Interviewer: The target is a DinB-like domain-containing protein from Exiguobacterium.

Target sequence: MLRIRYELIRFRKDLARYTMSDLRYKHAPSIWSIGQMFDHLILVAEEYLEEADRCLRGEGELGGEKTSFGEKLFERGDFPAIKIELPPEMNQPPNNTDSKDRLRERMTILISKMDTLESRLNDADDNRKTLHGGFGWLNAREWFNLIEMHTRHHRRQQHDLETWLRQKDL

Starting minibinder sequence: MERIYRYNELNENAGRLAEELARRLGVEVPDDQELIVTYDEDEDEEFRDLAVAAAFAYPGLFGGDQ

Folding the sequences together gives this model.
């Protein structure tokens, strides 16, 4: 099994341990709920998967470079262990309205689409690229690999949010 | 570890991306507005600084409470 889907499958399994109240809980206005974290994971993965598909369809450009951040990210194969709270005016929080069953369904559909698209990566033209605002020009394999790196990055956030949940009744 | 960055203390690249984001969103950010970065002490400093800039290019990228 490719490592790429592994983190999403693990997060999908984790949904079983949350009540609906747990999913909605925000410790502070600036801190996401677990439901928002899951919405974010799904939306980003869907975006990256669409960009990978665009590359595979021959869209985008031939060539192009990663940003310095993109180069360092892919050399490392891991996001930095950081959390960044932007100024409040720049906040665009993920949706906090999906049920547990809806999140599970969205993740199941996403994973299925990843399985289908993965079979096409072996024949991908690595010089065919689309642009990521933060990482620069990426090919289909890089977009696909980015899904796993980004999903794994949020494991620390999940831990922090669960700690807040355990404290909410005190 | 927590580090507080002030908006007016961002390096040139991060500042440019932040102004582009502010323009796109139609908002004004006070010069002394704080943003909070939480990180492991052993993270490479250059990588952290690049990540701060990238967060303005892609808000929510790091998922960390905005």
């Amino acid at each position: 099994m490719l490592r790429i889907r592994y983190e999403l499958i693990r997060f999908r399994k984790d949904l079983a341990r949350y009540t609906m109240s747990d999913l909605r809980y925000k410790h502070a206005p600036s801190i996401w709920s677990i439901g928002q974290m899951f919405d974010h994971l799904i939306l980003v993965a869907e975006e990256y998967l669409e960009e990978a598909d665009r590359c595979l369809r021959g869209e985008g450009e031939l060539g192009g470079e990663k940003t310095s951040f993109g180069e360092k990210l892919f050399e490392r194969g891991d996001f930095p262990a950081i959390k960044i709270e932007l100024p409040p005016e720049m906040n665009q929080p993920p949706n906090n309205t999906d049920s547990k069953d809806r999140l599970r369904e969205r993740m199941t559909i996403l994973i299925s689409k990843m399985d289908t698209l993965e079979s096409r990566l072996n024949d991908a033209d690595d010089n065919r690229k689309t642009l990521h605002g933060g990482f620069g020009w990426l090919n289909a394999r890089e977009w696909f690999n980015l899904i796993e790196m980004h999903t794994r990055h949020h494991r620390r956030q999940q831990h922090d949010l669960e700690t807040w949940l355990r404290q909410k009744d005190l | 570890m927590e580090r507080i960055y002030r908006y007016n203390e961002l390096n040139e690249n991060a500042g440019r991306l932040a102004e582009e984001l502010a323009r796109r969103l139609g908002v004004e950010v006070p010069d002394d507005q704080e943003l909070i970065v939480t990180y492991d002490e052993d993270e490479d400093e250059e990588f952290r600084d690049l990540a701060v800039a990238a967060a303005f290019a892609y808000p929510g990228l790091f998922g960390g409470d905005q």

Designer: All structures and effects on binding described here are computed predictions, not laboratory measurements.

Interviewer: What does Asp40Pro do, in the loop after the binder's second strand?

Designer: It is predicted to strengthen binding greatly, and this candidate becomes the current lead. Aspartate offers a backbone hydrogen bond to target Ala81 and a salt bridge to target Arg156; proline simply rests against Ala81. Its ring may hold the loop in a useful shape. Binder Leu21 and Leu25 also leave target Met90 for Gly134 and Gly133, respectively.

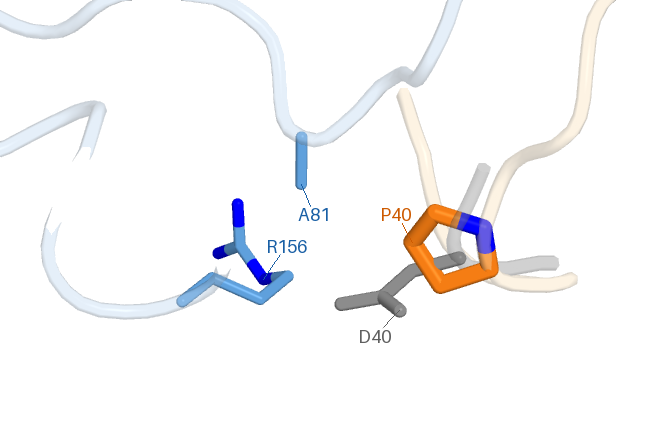
Asp40Pro beside target Ala81 and Arg156, with the old side chain gray, the new one orange and target residues blue. Only one of the repeated predictions is pictured each time, with dashes for its possible hydrogen bonds; the text follows the consensus of the predictions, so the two can differ.

Interviewer: What about Pro40Asp with Gly63Asp, in the binder's tail?

Designer: Predicted binding weakens sharply. The restored Asp40 only grazes target Ala81, and the binder's first helix returns to target Met90. Asp63 meets target Gln157, where glycine has only faint contacts nearby. Undoing the proline plausibly hurts, but Asp63 may contribute.

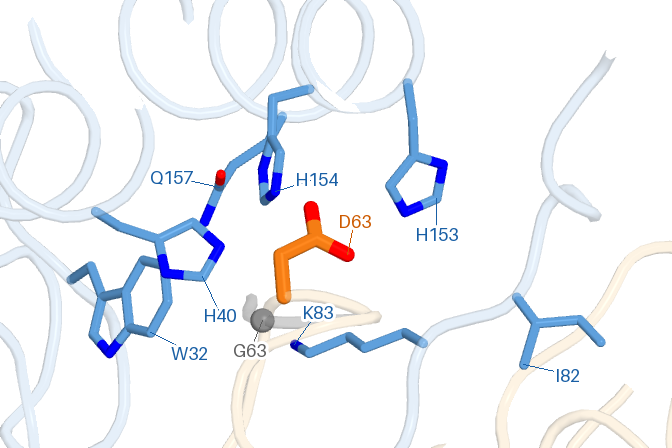
Gly63Asp among target Trp32, His40, His154 and Gln157.

Interviewer: And Pro40Leu with Asp44Gln, both in the same loop?

Designer: This pair is predicted to weaken binding greatly. Leu40 regains the backbone bond to target Ala81 and reaches Ile82, Lys83 and Arg156, while Gln44, like aspartate, hardly engages target Lys72. The contacts don't explain the loss.

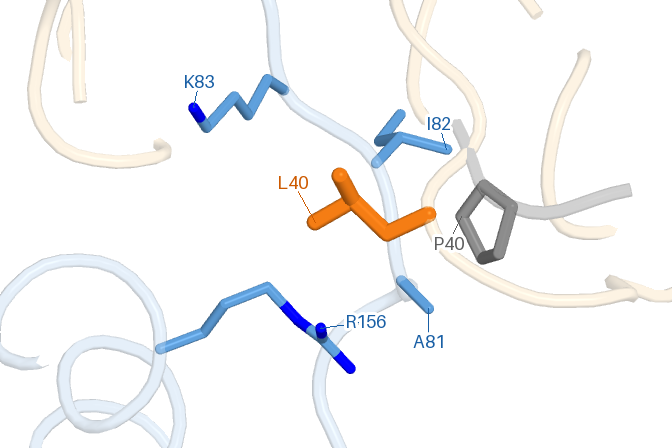
Pro40Leu with target Ala81, Ile82, Lys83 and Arg156.

Interviewer: How does Phe47Tyr fare, in the second helix?

Designer: Modelled binding is much weaker. Both rings nestle among target Phe69, Lys72, Leu73, Arg76 and Pro80. Tyrosine adds a hydrogen bond to the backbone of target Asp78 but loses Phe79. The binder's first helix also swaps target Gly133 and Gly134 for Met90, so the cause may not be local.

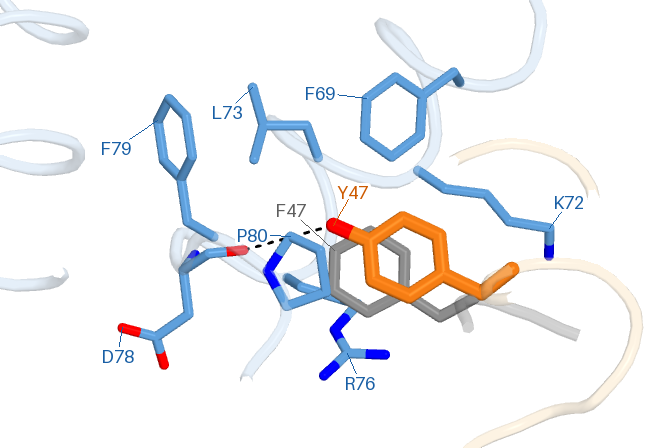
Phe47Tyr among target Phe69, Leu73, Asp78 and Phe79.

Interviewer: What happens with Ala55Leu in that second helix and Phe62Thr in the tail?

Designer: They are predicted to weaken binding substantially. Leu55 reaches target Phe69 and Phe135, where alanine just brushes Ile84. Binder Phe62 lies against target Phe69, Phe79, Pro80 and Ile84, but threonine keeps only Ile84. The binder shifts, perhaps because bulk is redistributed across this hydrophobic surface.

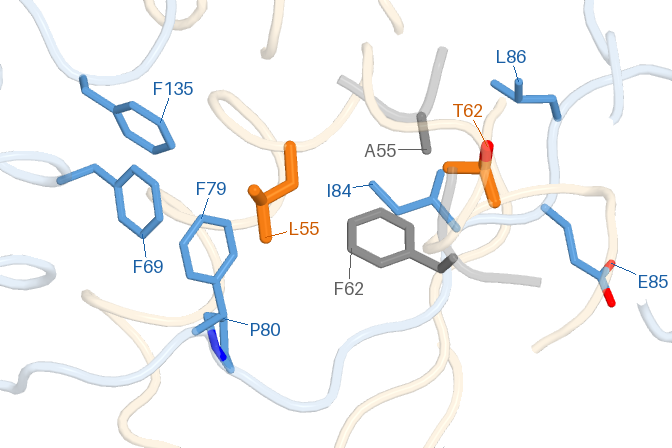
Ala55Leu and Phe62Thr near target Phe69, Ile84 and Phe135, with the old binder overlaid on the new pose.

Interviewer: And Leu25Asn in the first helix, together with Gly63Arg?

Designer: Binding is predicted to strengthen, so both join Pro40 in the current lead. Asn25 keeps leucine's contact with target Gly133 and adds a hydrogen bond to its backbone. Arg63 leans on target Trp32, which glycine scarcely reaches, and bonds to the backbone of target Gln92. Both side chains can donate hydrogen bonds to exposed carbonyls, which may explain the gain, though neither is tested alone.

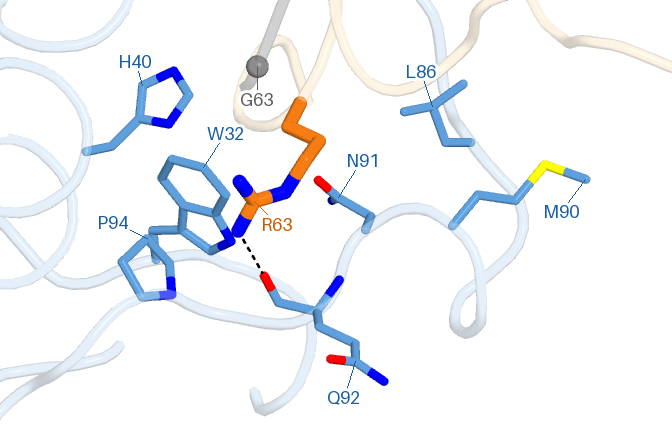
Gly63Arg near target Trp32, Asn91 and Gln92.

Interviewer: What about the neighbouring replacement, Gly64Glu?

Designer: It weakens predicted binding. Glycine's backbone bonds to target Asn91 and Gln157; glutamate keeps Gln157 and touches His154 but loses Asn91. The tail may need glycine's flexibility here.

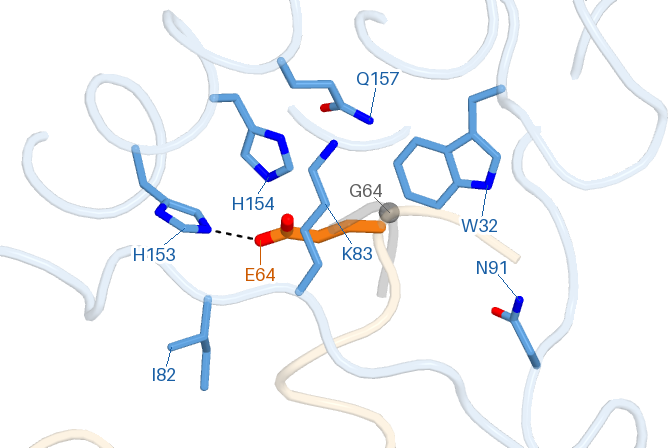
Gly64Glu with target Asn91, His154 and Gln157.

Interviewer: Suppose Pro40Ile comes with Gln66Met, at the tail's tip?

Designer: Weaker binding is predicted. Isoleucine still touches target Ala81, but lacks proline's backbone constraint. Met66 gives up glutamine's contact with target Glu85 and its bond to the Leu86 backbone, settling against target Phe79, Pro80, Ile82 and His153. Either replacement could be responsible.

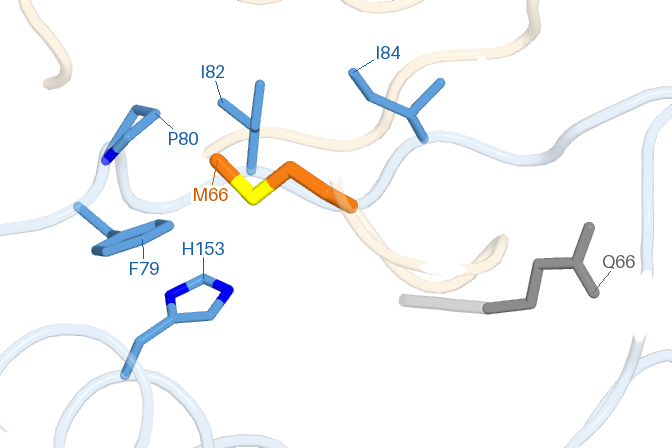
Gln66Met near target Phe79, Pro80, Ile82 and His153, with the old binder overlaid on the new pose.

Interviewer: How about Ile36Val, in the second strand, with Phe47Tyr?

Designer: Predicted binding is essentially unchanged, so neither is kept. Val36 preserves the backbone pairing with target Glu85, though it loses isoleucine's packing there. Tyr47 again bonds to target Asp78, this time retaining Phe79.

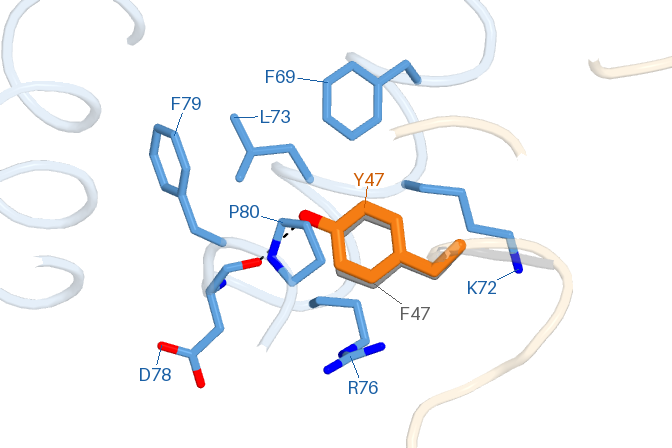
Phe47Tyr beside target Asp78, Phe79 and Pro80.

Interviewer: What do Leu17Ala in the first helix and Tyr58Phe in the tail do?

Designer: Together they are predicted to weaken binding. Alanine loses leucine's contact with target Thr67, while Phe58 stays against target His132, Gly133 and Gly134. That points toward position 17, although the missing tyrosine hydroxyl could matter too.

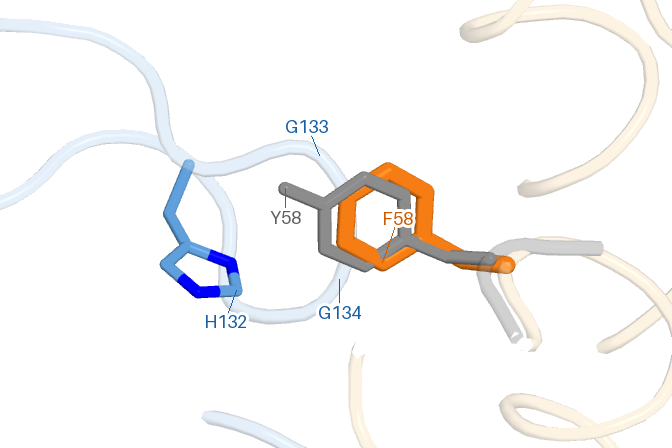
Tyr58Phe against target His132, Gly133 and Gly134.

Interviewer: And Glu2Arg, in the first strand?

Designer: Expected binding stays about level. Arginine forms a salt bridge with target Glu85, whereas glutamate has no stable partner. Surface charge pairs compete with water, which may be why it adds so little.

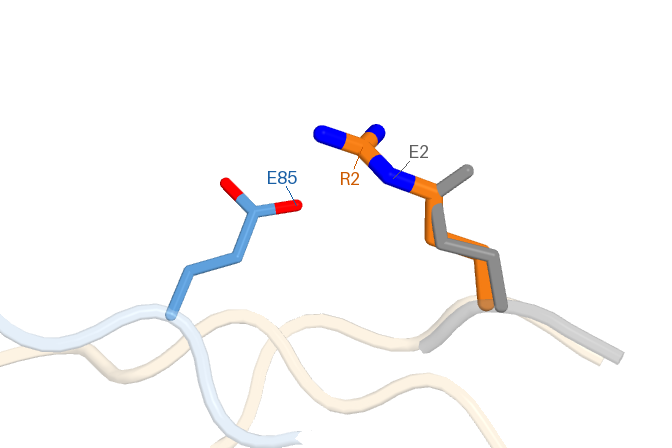
Glu2Arg with target Glu85.

Interviewer: What does Phe47Tyr do by itself on the current lead?

Designer: It makes no appreciable difference to predicted binding. Tyrosine keeps phenylalanine's contacts and adds the bond to target Asp78. Its earlier penalty therefore seems to depend on the surrounding sequence.

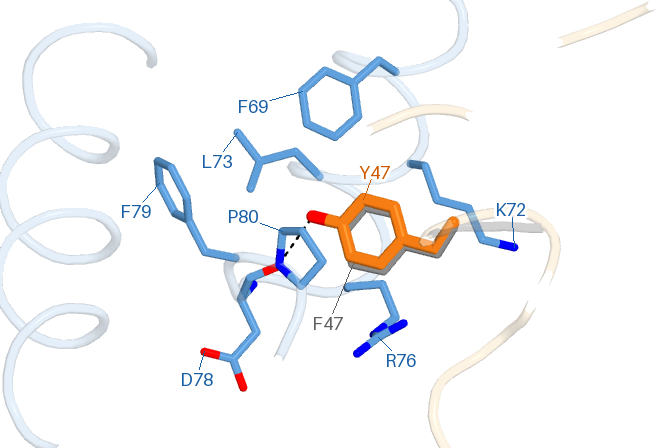
Phe47Tyr among target Phe69, Arg76, Asp78 and Phe79.

Interviewer: And Phe47Tyr with Arg24Ile, in the first helix?

Designer: Again, modelled binding holds steady. Isoleucine touches target Leu131 as arginine does, suggesting that this contact needs no charge. Tyr47 repeats its bond to target Asp78 without evident benefit.

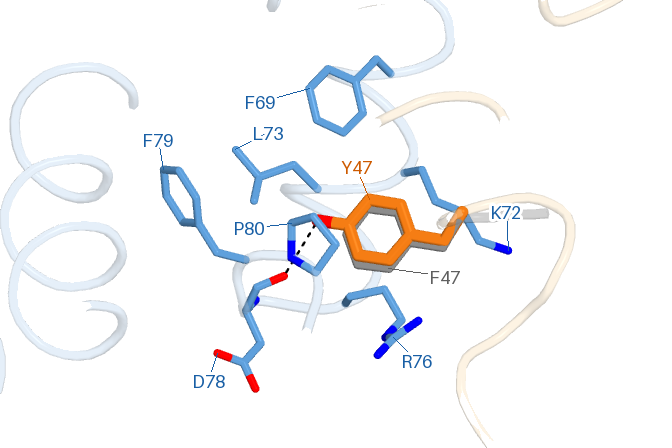
Phe47Tyr near target Lys72, Leu73 and Asp78.

Interviewer: What follows from Leu17Trp?

Designer: A large predicted weakening of binding. Tryptophan still meets target Thr67, but binder Arg24 loses target Leu131, and binder Leu61 loses target His132. The bulky ring may disturb the fit nearby, although the contacts alone don't explain so large a drop.

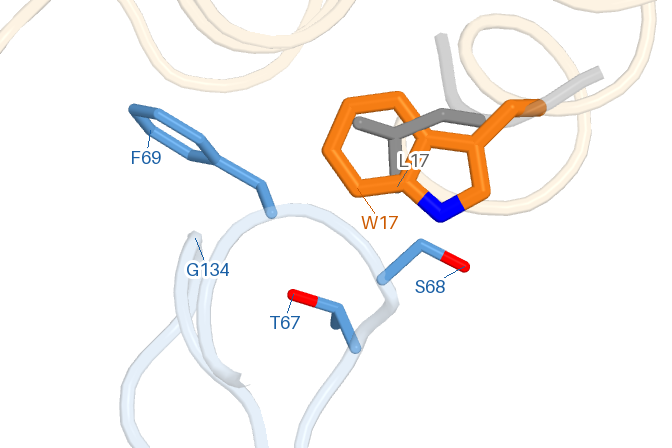
Leu17Trp with target Thr67, Ser68, Phe69 and Gly134.

Interviewer: How does the tail respond to Leu61Phe and Arg63Asp?

Designer: Binding is predicted to weaken. Phe61 keeps leucine's target partners, Phe79, His132 and Phe135. Asp63 still touches target Trp32 but loses the bond to Gln92, and binder Gly64 loses target Asn91. Both candidates carrying Asp63 fare worse, though neither isolates it.

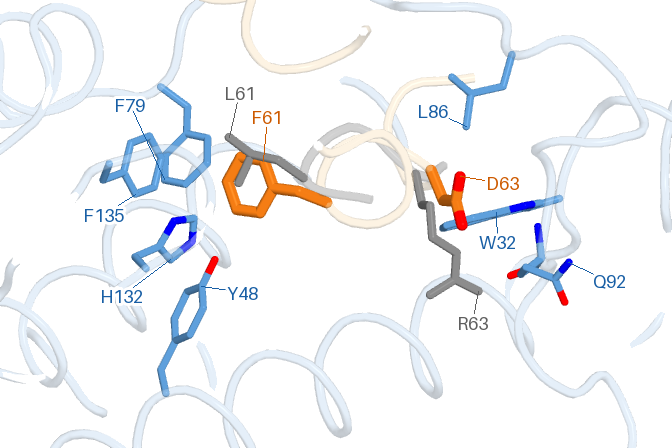
Leu61Phe and Arg63Asp among target Trp32, Phe79, Gln92 and Phe135.

Interviewer: What if Arg24Ile and Ile36Val are combined?

Designer: Predicted binding is much the same. The contact with target Leu131 and the backbone bond to target Glu85 both survive, so the exact side chains seem secondary.

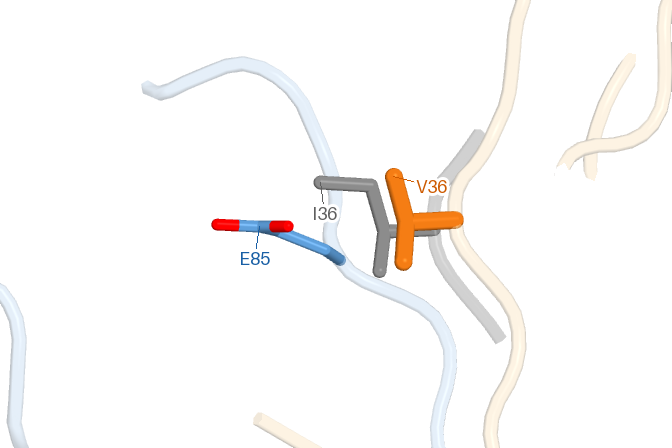
Ile36Val beside target Glu85.

Interviewer: And Ile36Arg with Gln33Asn, in the loop before that strand?

Designer: They leave computed binding about where it is. Arg36 keeps the backbone pairing and adds a salt bridge to target Glu85. Asn33 loses glutamine's glancing contacts with target Pro87 and Met90. Once more, a candidate pairing a charge with Glu85 shows no net gain.

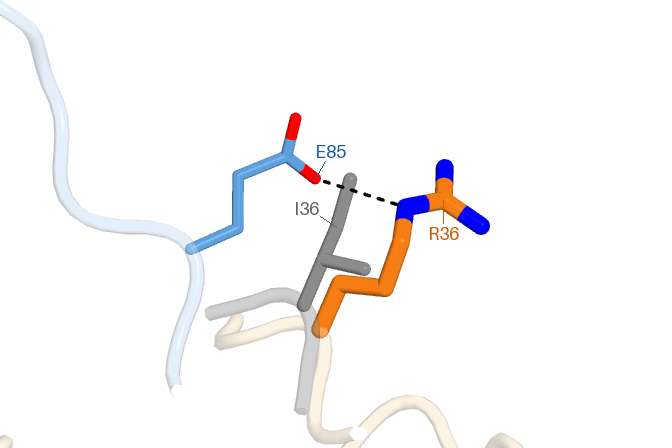
Ile36Arg beside target Glu85.

Interviewer: Which candidate comes out best overall?

Designer: The one carrying Leu25Asn, Asp40Pro and Gly63Arg. It is predicted to bind far more strongly than the start, with a confidently modelled interface.

Final sequence: MERIYRYNELNENAGRLAEELARRNGVEVPDDQELIVTYPEDEDEEFRDLAVAAAFAYPGLFRGDQ

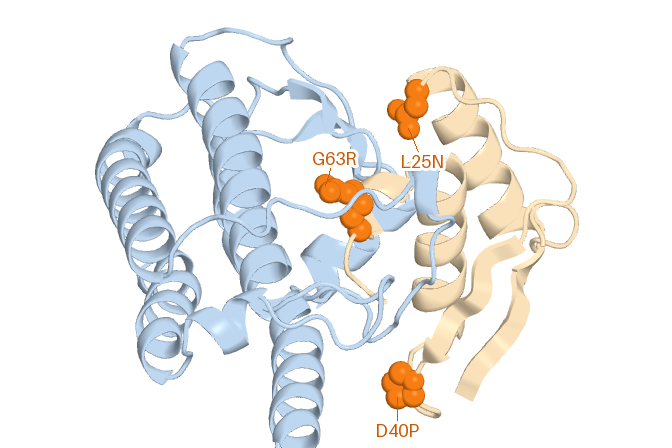
The final complex, with the target pale blue, the binder pale orange and the side chains from Leu25Asn, Asp40Pro and Gly63Arg as orange spheres.

Interviewer: What does this target want from a binder?

Designer: The predictions favor a strand whose backbone pairs with target Lys83 and Glu85, through binder positions 38 and 36, followed by proline at 40, the only replacement that helps on its own. They favor hydrophobic cover for target Phe69, Phe79, Ile84 and Phe135, supplied by an aromatic ring at binder position 47 along with Ala55, Leu61 and Phe62. Around that core, they prefer a medium-sized leucine at binder position 17, glycine at 64, and the Asn25 and Arg63 pair bonding to the target's backbone.

They disfavor tryptophan at 17, glutamate at 64 and, less certainly, aspartate at 63 or a larger residue at 55 paired with a smaller one at 62. Candidates that pull binder Leu21 away from target Gly134 consistently have weaker predicted binding. Binder positions 2, 24, 33 and 36 tolerate the changes tried, while extra bonds to target Asp78 or Glu85 bring no predicted gain.